# A helical minibinder against a Cytophagia viral A-type inclusion protein

The starting design was a 63-residue minibinder with two helices joined by an acidic loop. It lay against a mostly helical, methionine-rich surface of the viral A-type inclusion protein from Cytophagia, whose sequence here may represent a single domain. All structures and binding effects described were calculated, not determined by experiment.

Target sequence: MKHLFFFFAVSVLIVNQGCNNKAEHDHHETEVSSDANGALYDEVMKIHDEVMPKMNDLYKTKEALKKQIADTPNITEEKRKELEDKISKIEAASKSMMVWMREFNPPADSLGDVVVKEYLEDQLETVKKVKENILEVMPAEKN

Starting binder: SPEELLSILLRLAFRFFKILMKIYDELKDDDDDDDDDDFEIAQKIQQFYMDLFELIEKIFESQ

In silico complex, binder last:
């Protein structure tokens, strides 16, 4: 399990480097607005956690669609475009999640609880749209 | 509780992803490329994060 060893070593490094931010998670100030922003942050991250397993399913679906095009020598133009449109939508949905993760950066608490709240409310709406886009391109359940 | 530990580990994994992407962005010397889909290193970091997230969840699934 070389992936597990690598993850353990990396996790130790993350904890050391993240002390500035991680030492204060679950720590609350006396400010009620700070507690509310913690709850908003948790809502945003809950959606992130729901979407992450689906990203691997989308990758597999995309690869299967590419293989279907490659393995169908007499595919009609209409069918090939249908499959390519599905691939394009999967790629757009997956990219929107990756872009959101790269750009998600809550403002410093020193800018005020209202600034942080407005950012988190906007991000909650944004990540919900990303989740909807992901669900729209997910493969149908198989019985 | 196992659920609290899972949440902590998933948040650490996400922060690790953010750190790796920040380091990659600082080391990348291109100023005008918007080729995240084609850039091999960024794609490997993203896939590594997806695999890490899944592995952490599977470890707790065996509980």
């Amino acid at each position: 399990m070389k992936h597990l060893f690598f993850f353990f070593a990396v996790s130790v490094l993350i904890v050391n480097q993240g002390c500035n931010n991680k030492a204060e998670h679950d720590h609350h100030e006396t400010e009620v607005s700070s507690d509310a922003n913690g709850a908003l942050y948790d809502e945003v991250m809950k959606i992130h956690d729901e979407v992450m397993p689906k990203m691997n399913d989308l990758y597999k679906t995309k690869e299967a669609l590419k293989k279907q095009i490659a393995d169908t020598p007499n595919i009609t133009e209409e069918k090939r475009k249908e499959l390519e449109d599905k691939i394009s939508k999967i790629e757009a949905a997956s990219k929107s999640m990756m872009v959101w993760m790269r750009e998600f950066n809550p403002p410093a608490d020193s800018l005020g609880d209202v600034v942080v709240k407005e950012y988190l409310e906007d991000q909650l709406e944004t990540v919900k749209k990303v989740k909807e886009n992901i669900l729209e391109v997910m493969p149908a359940e198989k019985n | 509780s196992p659920e609290e530990l899972l949440s902590i580990l998933l948040r650490l994994a996400f922060r690790f992803f953010k750190i790796l992407m920040k380091i990659y962005d600082e080391l990348k010397d291109d100023d005008d490329d918007d080729d995240d889909d084609d850039f091999e290193i960024a794609q490997k970091i993203q896939q590594f994060y997806m695999d890490l997230f899944e592995l952490i969840e599977k470890i707790f699934e065996s509980q």

On the binder's first helix, Phe14 rested against target Met45, His48, Met101 and Phe104, and Lys18 hydrogen-bonded to the target backbone nearby. Binder Arg11 and Asp25 formed salt bridges with target Asp49 and Arg102, respectively. From the second helix, Tyr49, Met50 and Phe53 surrounded target Met52. Several other binder residues touched the target's hydrophobic N-terminal segment.

## Round 1: Phe16Leu and Ala42Gln

Phe16Leu with Ala42Gln was predicted to stabilize the complex. Binder position 16, in the first helix, exchanged contacts with target Val10 and Ile14 for one with Phe8. In the second helix, Gln42 hydrogen-bonded to target Arg102, which alanine's methyl group could not do. That bond may have helped, though the pose also shifted. The variant became the current lead.

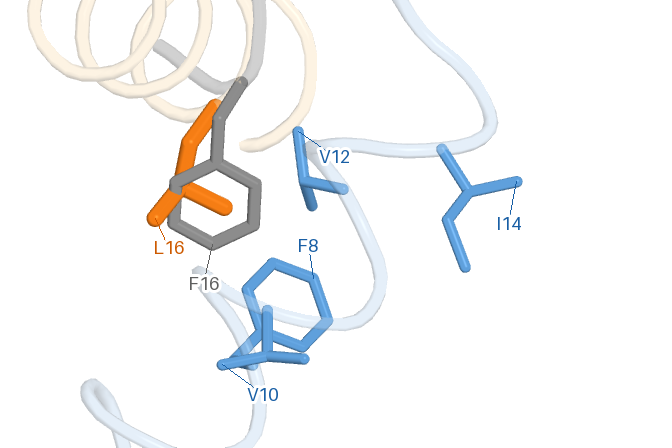
Phe16Leu near target Phe8, Val10, Val12 and Ile14, with the old side chain gray, the new one orange and target residues blue. Only one of the repeated predictions is pictured each time, with dashes for its possible hydrogen bonds; the text follows the consensus of the predictions, so the two can differ.

## Round 2: Phe53His and Glu54Asn

Phe53His and Glu54Asn left predicted binding essentially unchanged. In a shifted pose, the smaller, more polar His53 ring still met target Asp49 and Met52 but no longer His48. Binder position 54 only grazed target Asn56 in either form. Neither substitution was kept.

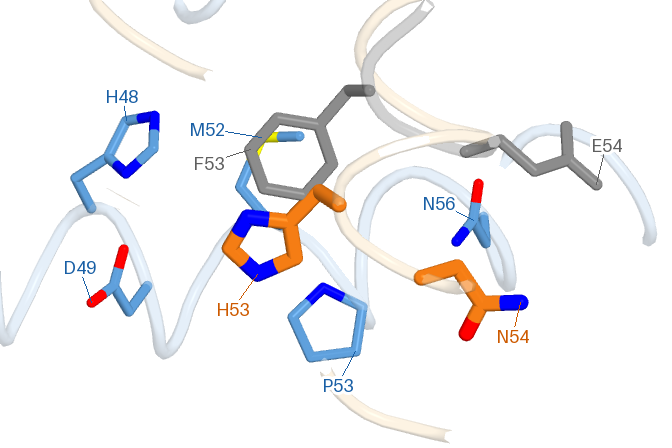
Phe53His and Glu54Asn beside target His48, Asp49, Met52, Pro53 and Asn56.

## Round 3: Arg11Lys and Phe14Leu

Predicted binding was weaker with Arg11Lys and Phe14Leu. Binder Arg11 had engaged target Met45 and Asp49, whereas lysine turned to Tyr41 and paired with Asp42. Leu14 retained target Met45 and Met101 but lost His48 and Phe104, suggesting that it filled the site less well than an aromatic ring. The current lead stood.

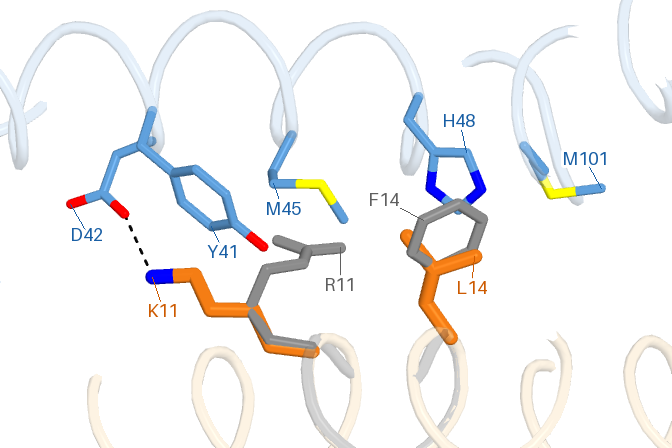
Arg11Lys and Phe14Leu with target Tyr41, Asp42, Met45, His48 and Met101, the old binder overlaid on the new pose.

## Round 4: Met21Lys and Gln46Asp

Met21Lys together with Gln46Asp was expected to reduce affinity sharply. Binder Met21 had lain against target Arg102, and Gln46 against target Met98. The variant could not be placed reliably, so its contacts were unknown. Repulsion between the new lysine and target Arg102 was a plausible cause, and the pair was discarded.

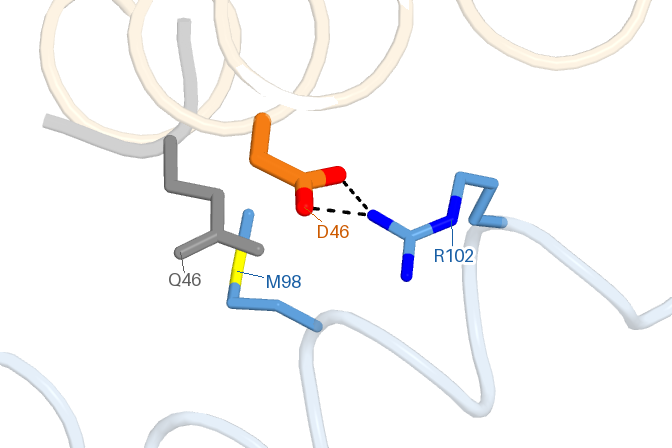
Gln46Asp near target Met98 and Arg102.

## Round 5: Gln47Phe and Tyr49His

The variant carrying Gln47Phe and Tyr49His was superior by the score. Binder Gln47 had made no lasting contact, but phenylalanine reached target Tyr59, pairing two aromatic side chains. The smaller His49 preserved tyrosine's hydrogen bond to target His48 and its packing with Met52 and Met101. The added aromatic contact may explain the gain, although the pose moved too. Both substitutions were carried forward.

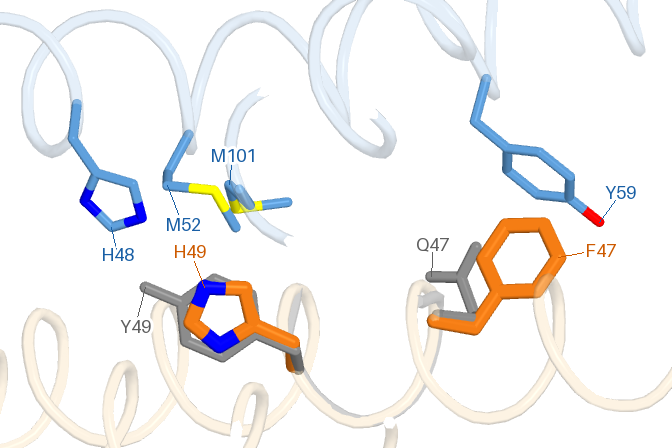
Gln47Phe and Tyr49His with target His48, Met52, Tyr59 and Met101, the old binder overlaid on the new pose.

## Round 6: Asp33Ile and Phe53His

Asp33Ile with Phe53His was expected to enhance affinity. Binder position 33, in the acidic loop, had no consistent target contact before or after. His53 again kept target Asp49 and Met52 while releasing His48, and binder His49 lost its hydrogen bond. Histidine may suit an acidic neighbor, but it had brought no gain alongside Glu54Asn, and the contacts did not explain this one. The variant became the current lead.

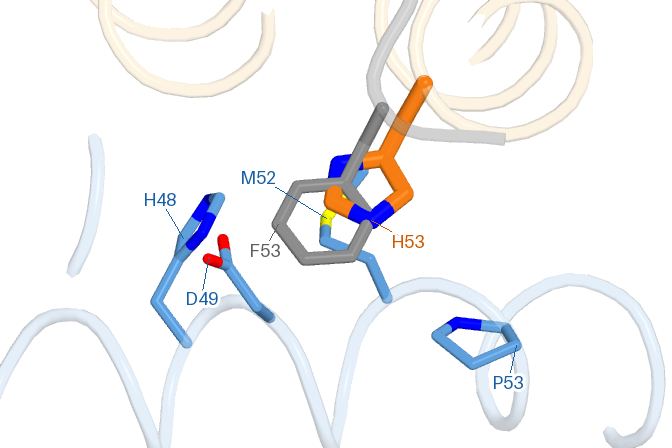
Phe53His beside target His48, Asp49, Met52 and Pro53.

## Round 7: Leu10Lys and Gln46Asp

Leu10Lys and Gln46Asp were predicted to destabilize the complex. Lys10 formed a salt bridge with target Asp49, which leucine had only brushed, while Asp46 stayed on target Met98 and paired with Arg102. However, the pose shifted, separating binder Phe17 from target Arg102 and binder Met21 from target Met98. The new ion pairs apparently did not repay the lost packing, and both substitutions were dropped.

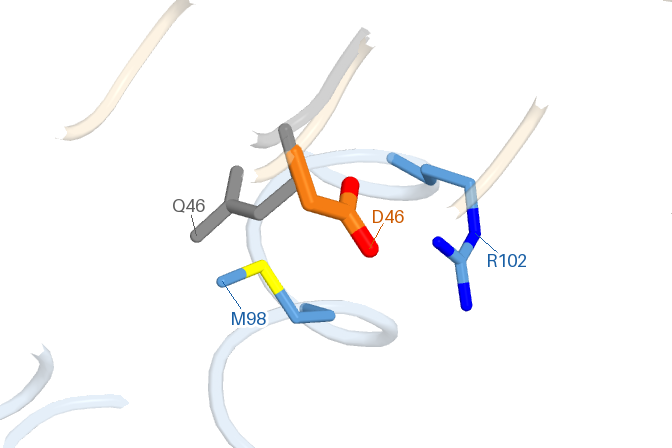
Gln46Asp with target Met98 and Arg102, the old binder overlaid on the new pose.

## Round 8: Phe14Gln and Glu54Gln

With Phe14Gln and Glu54Gln, predicted binding was much weaker. Binder Phe14 had nestled among target Met45, His48, Trp100, Met101 and Phe104; glutamine reached only Met45 and Phe104. Binder Lys18 also lost its bond to the backbone of target Met101. Gln54 gave up only a marginal contact with target Asn56, so the polar amide in a largely nonpolar pocket was the likelier cause. The current lead was retained.

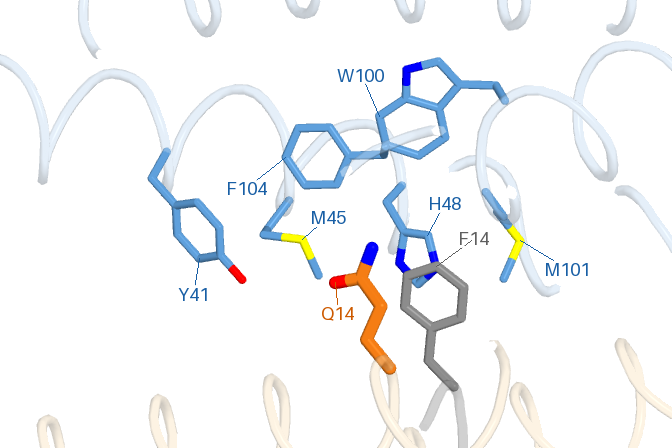
Phe14Gln among target Tyr41, Met45, His48, Trp100, Met101 and Phe104.

## Round 9: Gln42Ala and Phe47Ile

Combining Gln42Ala with Phe47Ile gave a design far inferior by the score. Ala42 scarcely reached target Met98, on which glutamine had rested, while Ile47 still met target Tyr59. As the binder shifted, its His49 left target Met52 and Met101, and its Met21 left Met98. New polar contacts from the first helix apparently could not compensate. The pair was rejected.

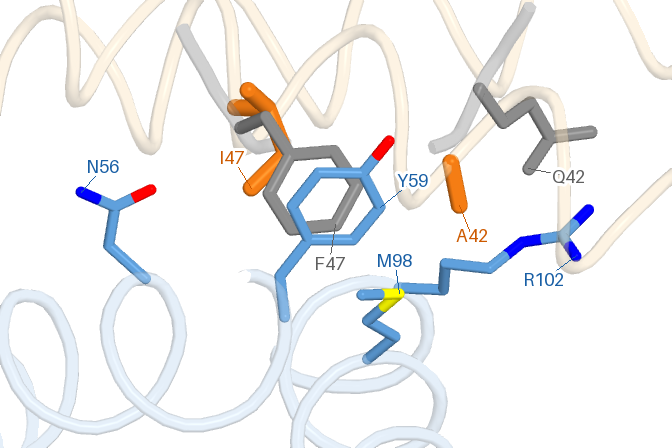
Gln42Ala and Phe47Ile near target Asn56, Tyr59, Met98 and Arg102.

## Round 10: Met21Gln and Met50Thr

Met21Gln and Met50Thr were expected to reduce affinity. Gln21 remained against target Arg102 but lost Met98. The short Thr50 kept target Met52 but, unlike methionine, did not reach Met55 or Asn56. Both changes made the interface more polar and probably thinned its packing, so the current lead stayed.

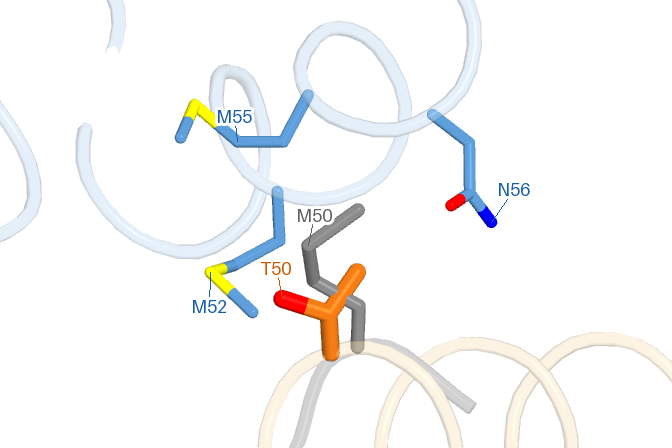
Met50Thr beside target Met52, Met55 and Asn56.

## Round 11: Asp37Glu and Met50Ile

Asp37Glu with Met50Ile made little difference to the score. Binder position 37 stayed clear of the target. Ile50 lost target Met52 but held Met55 and Asn56, while binder Gln46, His49 and Glu54 gained hydrogen bonds. A branched hydrophobic residue thus seemed tolerable here, but the pair was not adopted.

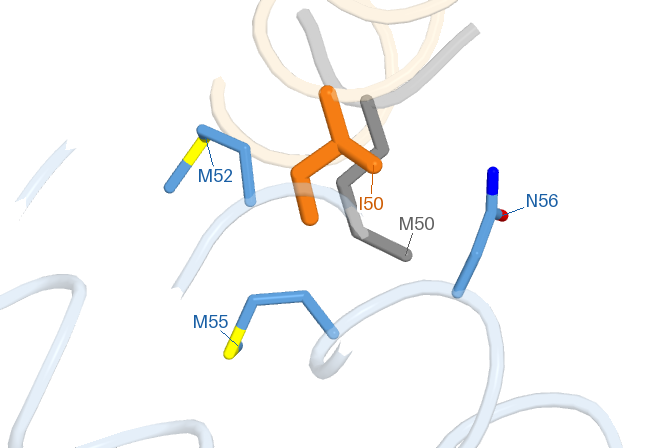
Met50Ile beside target Met52, Met55 and Asn56.

## Round 12: Met21Lys and His53Phe

Met21Lys and His53Phe were predicted to destabilize the complex severely. Binder Met21 had touched target Met98 and Arg102, and His53 had touched target Asp49 and Met52, but no dependable pose emerged for the variant. Earlier leads had accommodated Phe53, so suspicion fell on Lys21, which was also present when the pose failed in round 4. Neither change was kept.

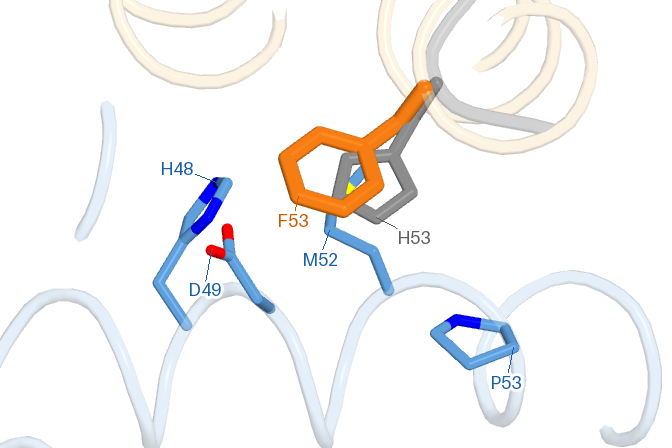
His53Phe with target His48, Asp49, Met52 and Pro53, the variant overlaid on the earlier design's pose.

## Round 13: Phe14Leu and Asp25Asn

Phe14Leu paired with Asp25Asn was inferior by the score. Leu14 held target Met45, His48 and Met101 but lost the aromatic Trp100 and Phe104. Neutral Asn25 could not sustain the salt bridge to target Arg102 and only skimmed it. Either loss could have mattered, and the current lead remained.

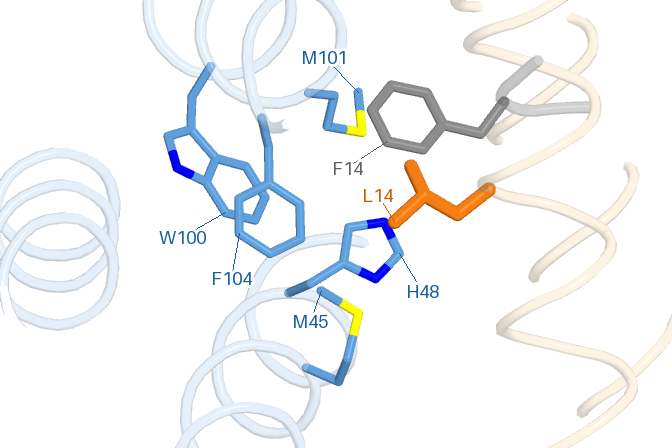
Phe14Leu among target Met45, His48, Trp100, Met101 and Phe104.

## Round 14: Arg15Ile and Leu16Ile

Predicted affinity was about the same after Arg15Ile and Leu16Ile. Neither of these first-helix positions engaged the target steadily in either design, consistent with the lack of effect. The substitutions were set aside.

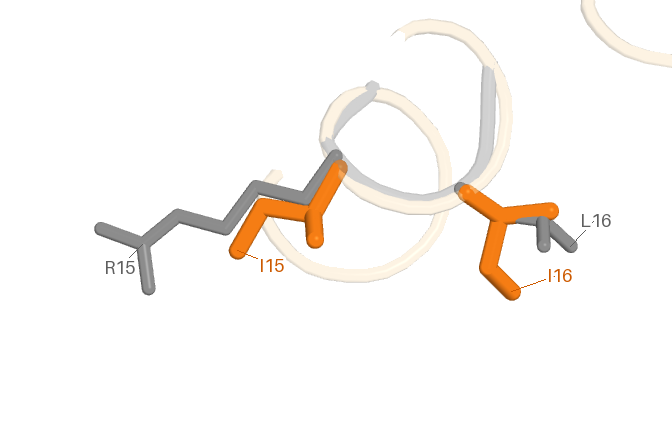
Arg15Ile and Leu16Ile, the old binder overlaid on the new pose, with no target residue close enough to draw.

## Round 15: Leu12Ile and His53Asn

Leu12Ile and His53Asn weakened predicted binding. Binder position 12 lay off the interface both times. Asn53 kept target Met52 but lost Asp49, and in the altered pose binder Met21 left target Met98. Histidine and phenylalanine had each spanned target Asp49 and Met52, suggesting that a ring fitted better. The current lead was unchanged.

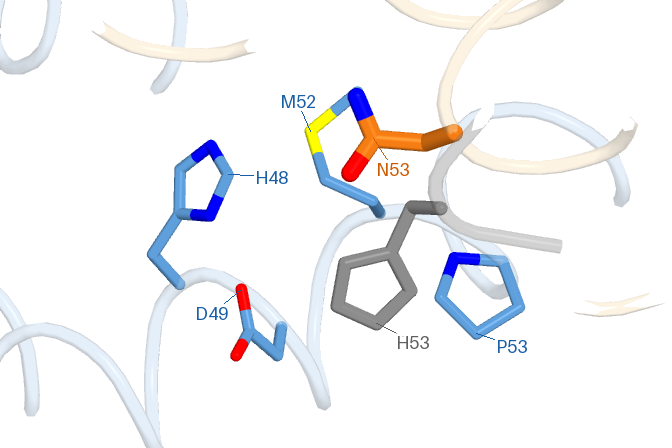
His53Asn beside target His48, Asp49, Met52 and Pro53.

## Round 16: Phe14Met and Met21Arg

A large drop in affinity was expected from Phe14Met with Met21Arg. Met14, like leucine, missed target Trp100 and Phe104. Arg21 brought a positive charge up against target Arg102, which lost both its salt bridge with binder Asp25 and its contact with binder Phe17. This supported the repulsion inferred for lysine, although both substitutions may have contributed. The pair was discarded.

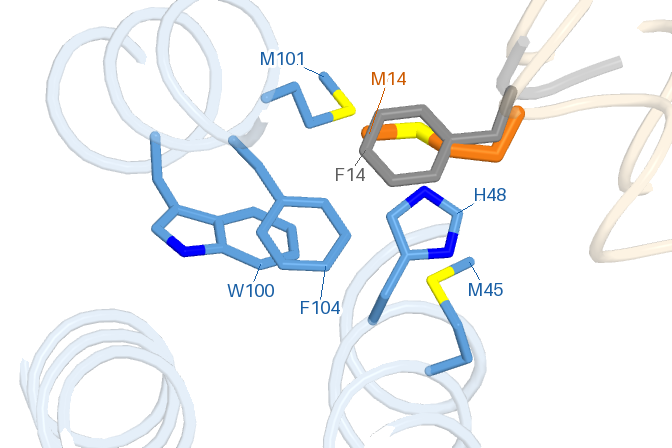
Phe14Met among target Met45, His48, Trp100, Met101 and Phe104.

## Round 17: Lys18Glu and Asp25Phe

Lys18Glu and Asp25Phe were predicted to destabilize the complex. Binder Lys18 had hydrogen-bonded to the backbone of target Met101, Arg102 and Phe104, where a helix gives way to a loop. Glutamate cannot donate such bonds to carbonyl oxygens and made only glancing contact. Phe25 lay against target Arg102 but forfeited the salt bridge. Neither was carried forward.

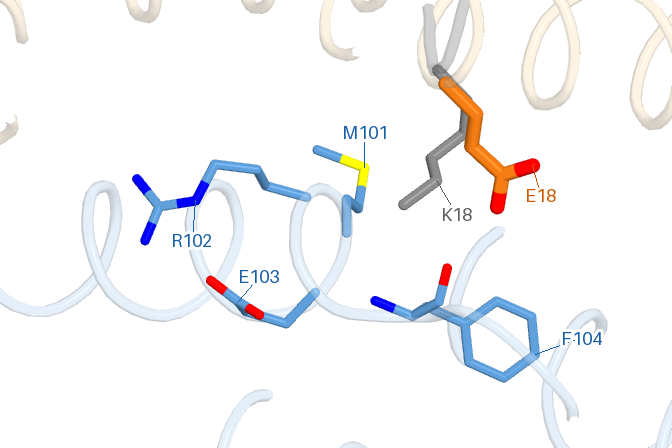
Lys18Glu near target Met101, Arg102, Glu103 and Phe104.

## Round 18: Gln42Phe and His49Trp

Predicted binding was far weaker with Gln42Phe and His49Trp. Phe42 extended glutamine's contact with target Met98 to Met55 and Met101, but Trp49 lost histidine's hold on target Met52 and Met101. Binder Met21 and Gln46 also left target Met98, and binder Met50 left Met52. The added bulk probably displaced the binder, and the variant was rejected.

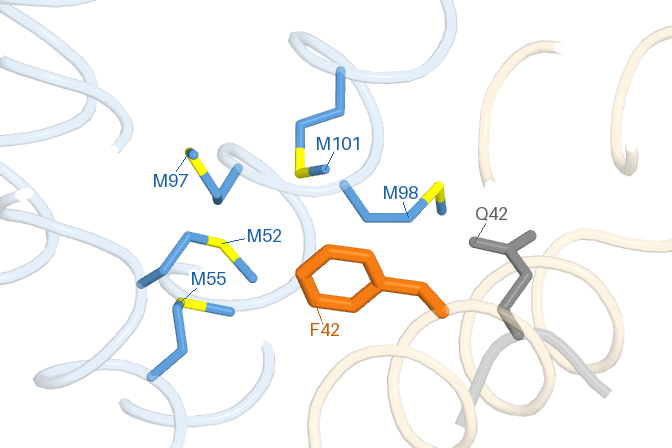
Gln42Phe with target Met52, Met55, Met97, Met98 and Met101, the old binder overlaid on the new pose.

## The final design

The round 6 design was the best overall, carrying Phe16Leu, Asp33Ile, Ala42Gln, Gln47Phe, Tyr49His and Phe53His. It was far superior to the starting design by the score, and its interface was predicted with confidence.

Final binder: SPEELLSILLRLAFRLFKILMKIYDELKDDDDIDDDDDFEIQQKIQFFHMDLHELIEKIFESQ

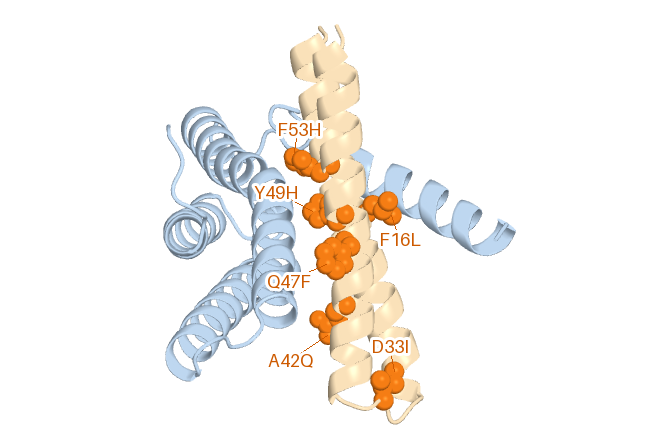
The final complex, with the target pale blue, the binder pale orange and side chains that differ from the start as orange spheres.

## What the target asks of a binder

Because substitutions came in pairs, individual preferences remained inferences. On the binder's first helix, the predictions favored phenylalanine at position 14, filling the pocket of target Met45, His48, Trp100, Met101 and Phe104. Around it, they favored Arg11 opposite target Asp49 and Lys18 as a donor to the target backbone. Target Arg102 was best served by nonpolar Phe17 and Met21, with acidic Asp25 alongside.

On the second helix, they favored glutamines at 42 and 46 against target Met98, phenylalanine at 47 against target Tyr59, and compact histidine rings at 49 and 53 around target Met52. Binder position 50 appeared to need a sizable hydrophobic side chain, methionine or isoleucine, reaching target Met55 and Asn56.

The predictions argued against positive charge at binder position 21, non-aromatic residues at 14, charge reversal at 18, and added bulk at 42 and 49 together. They also disfavored gaining salt bridges at the expense of packing on the target's methionine-rich surface.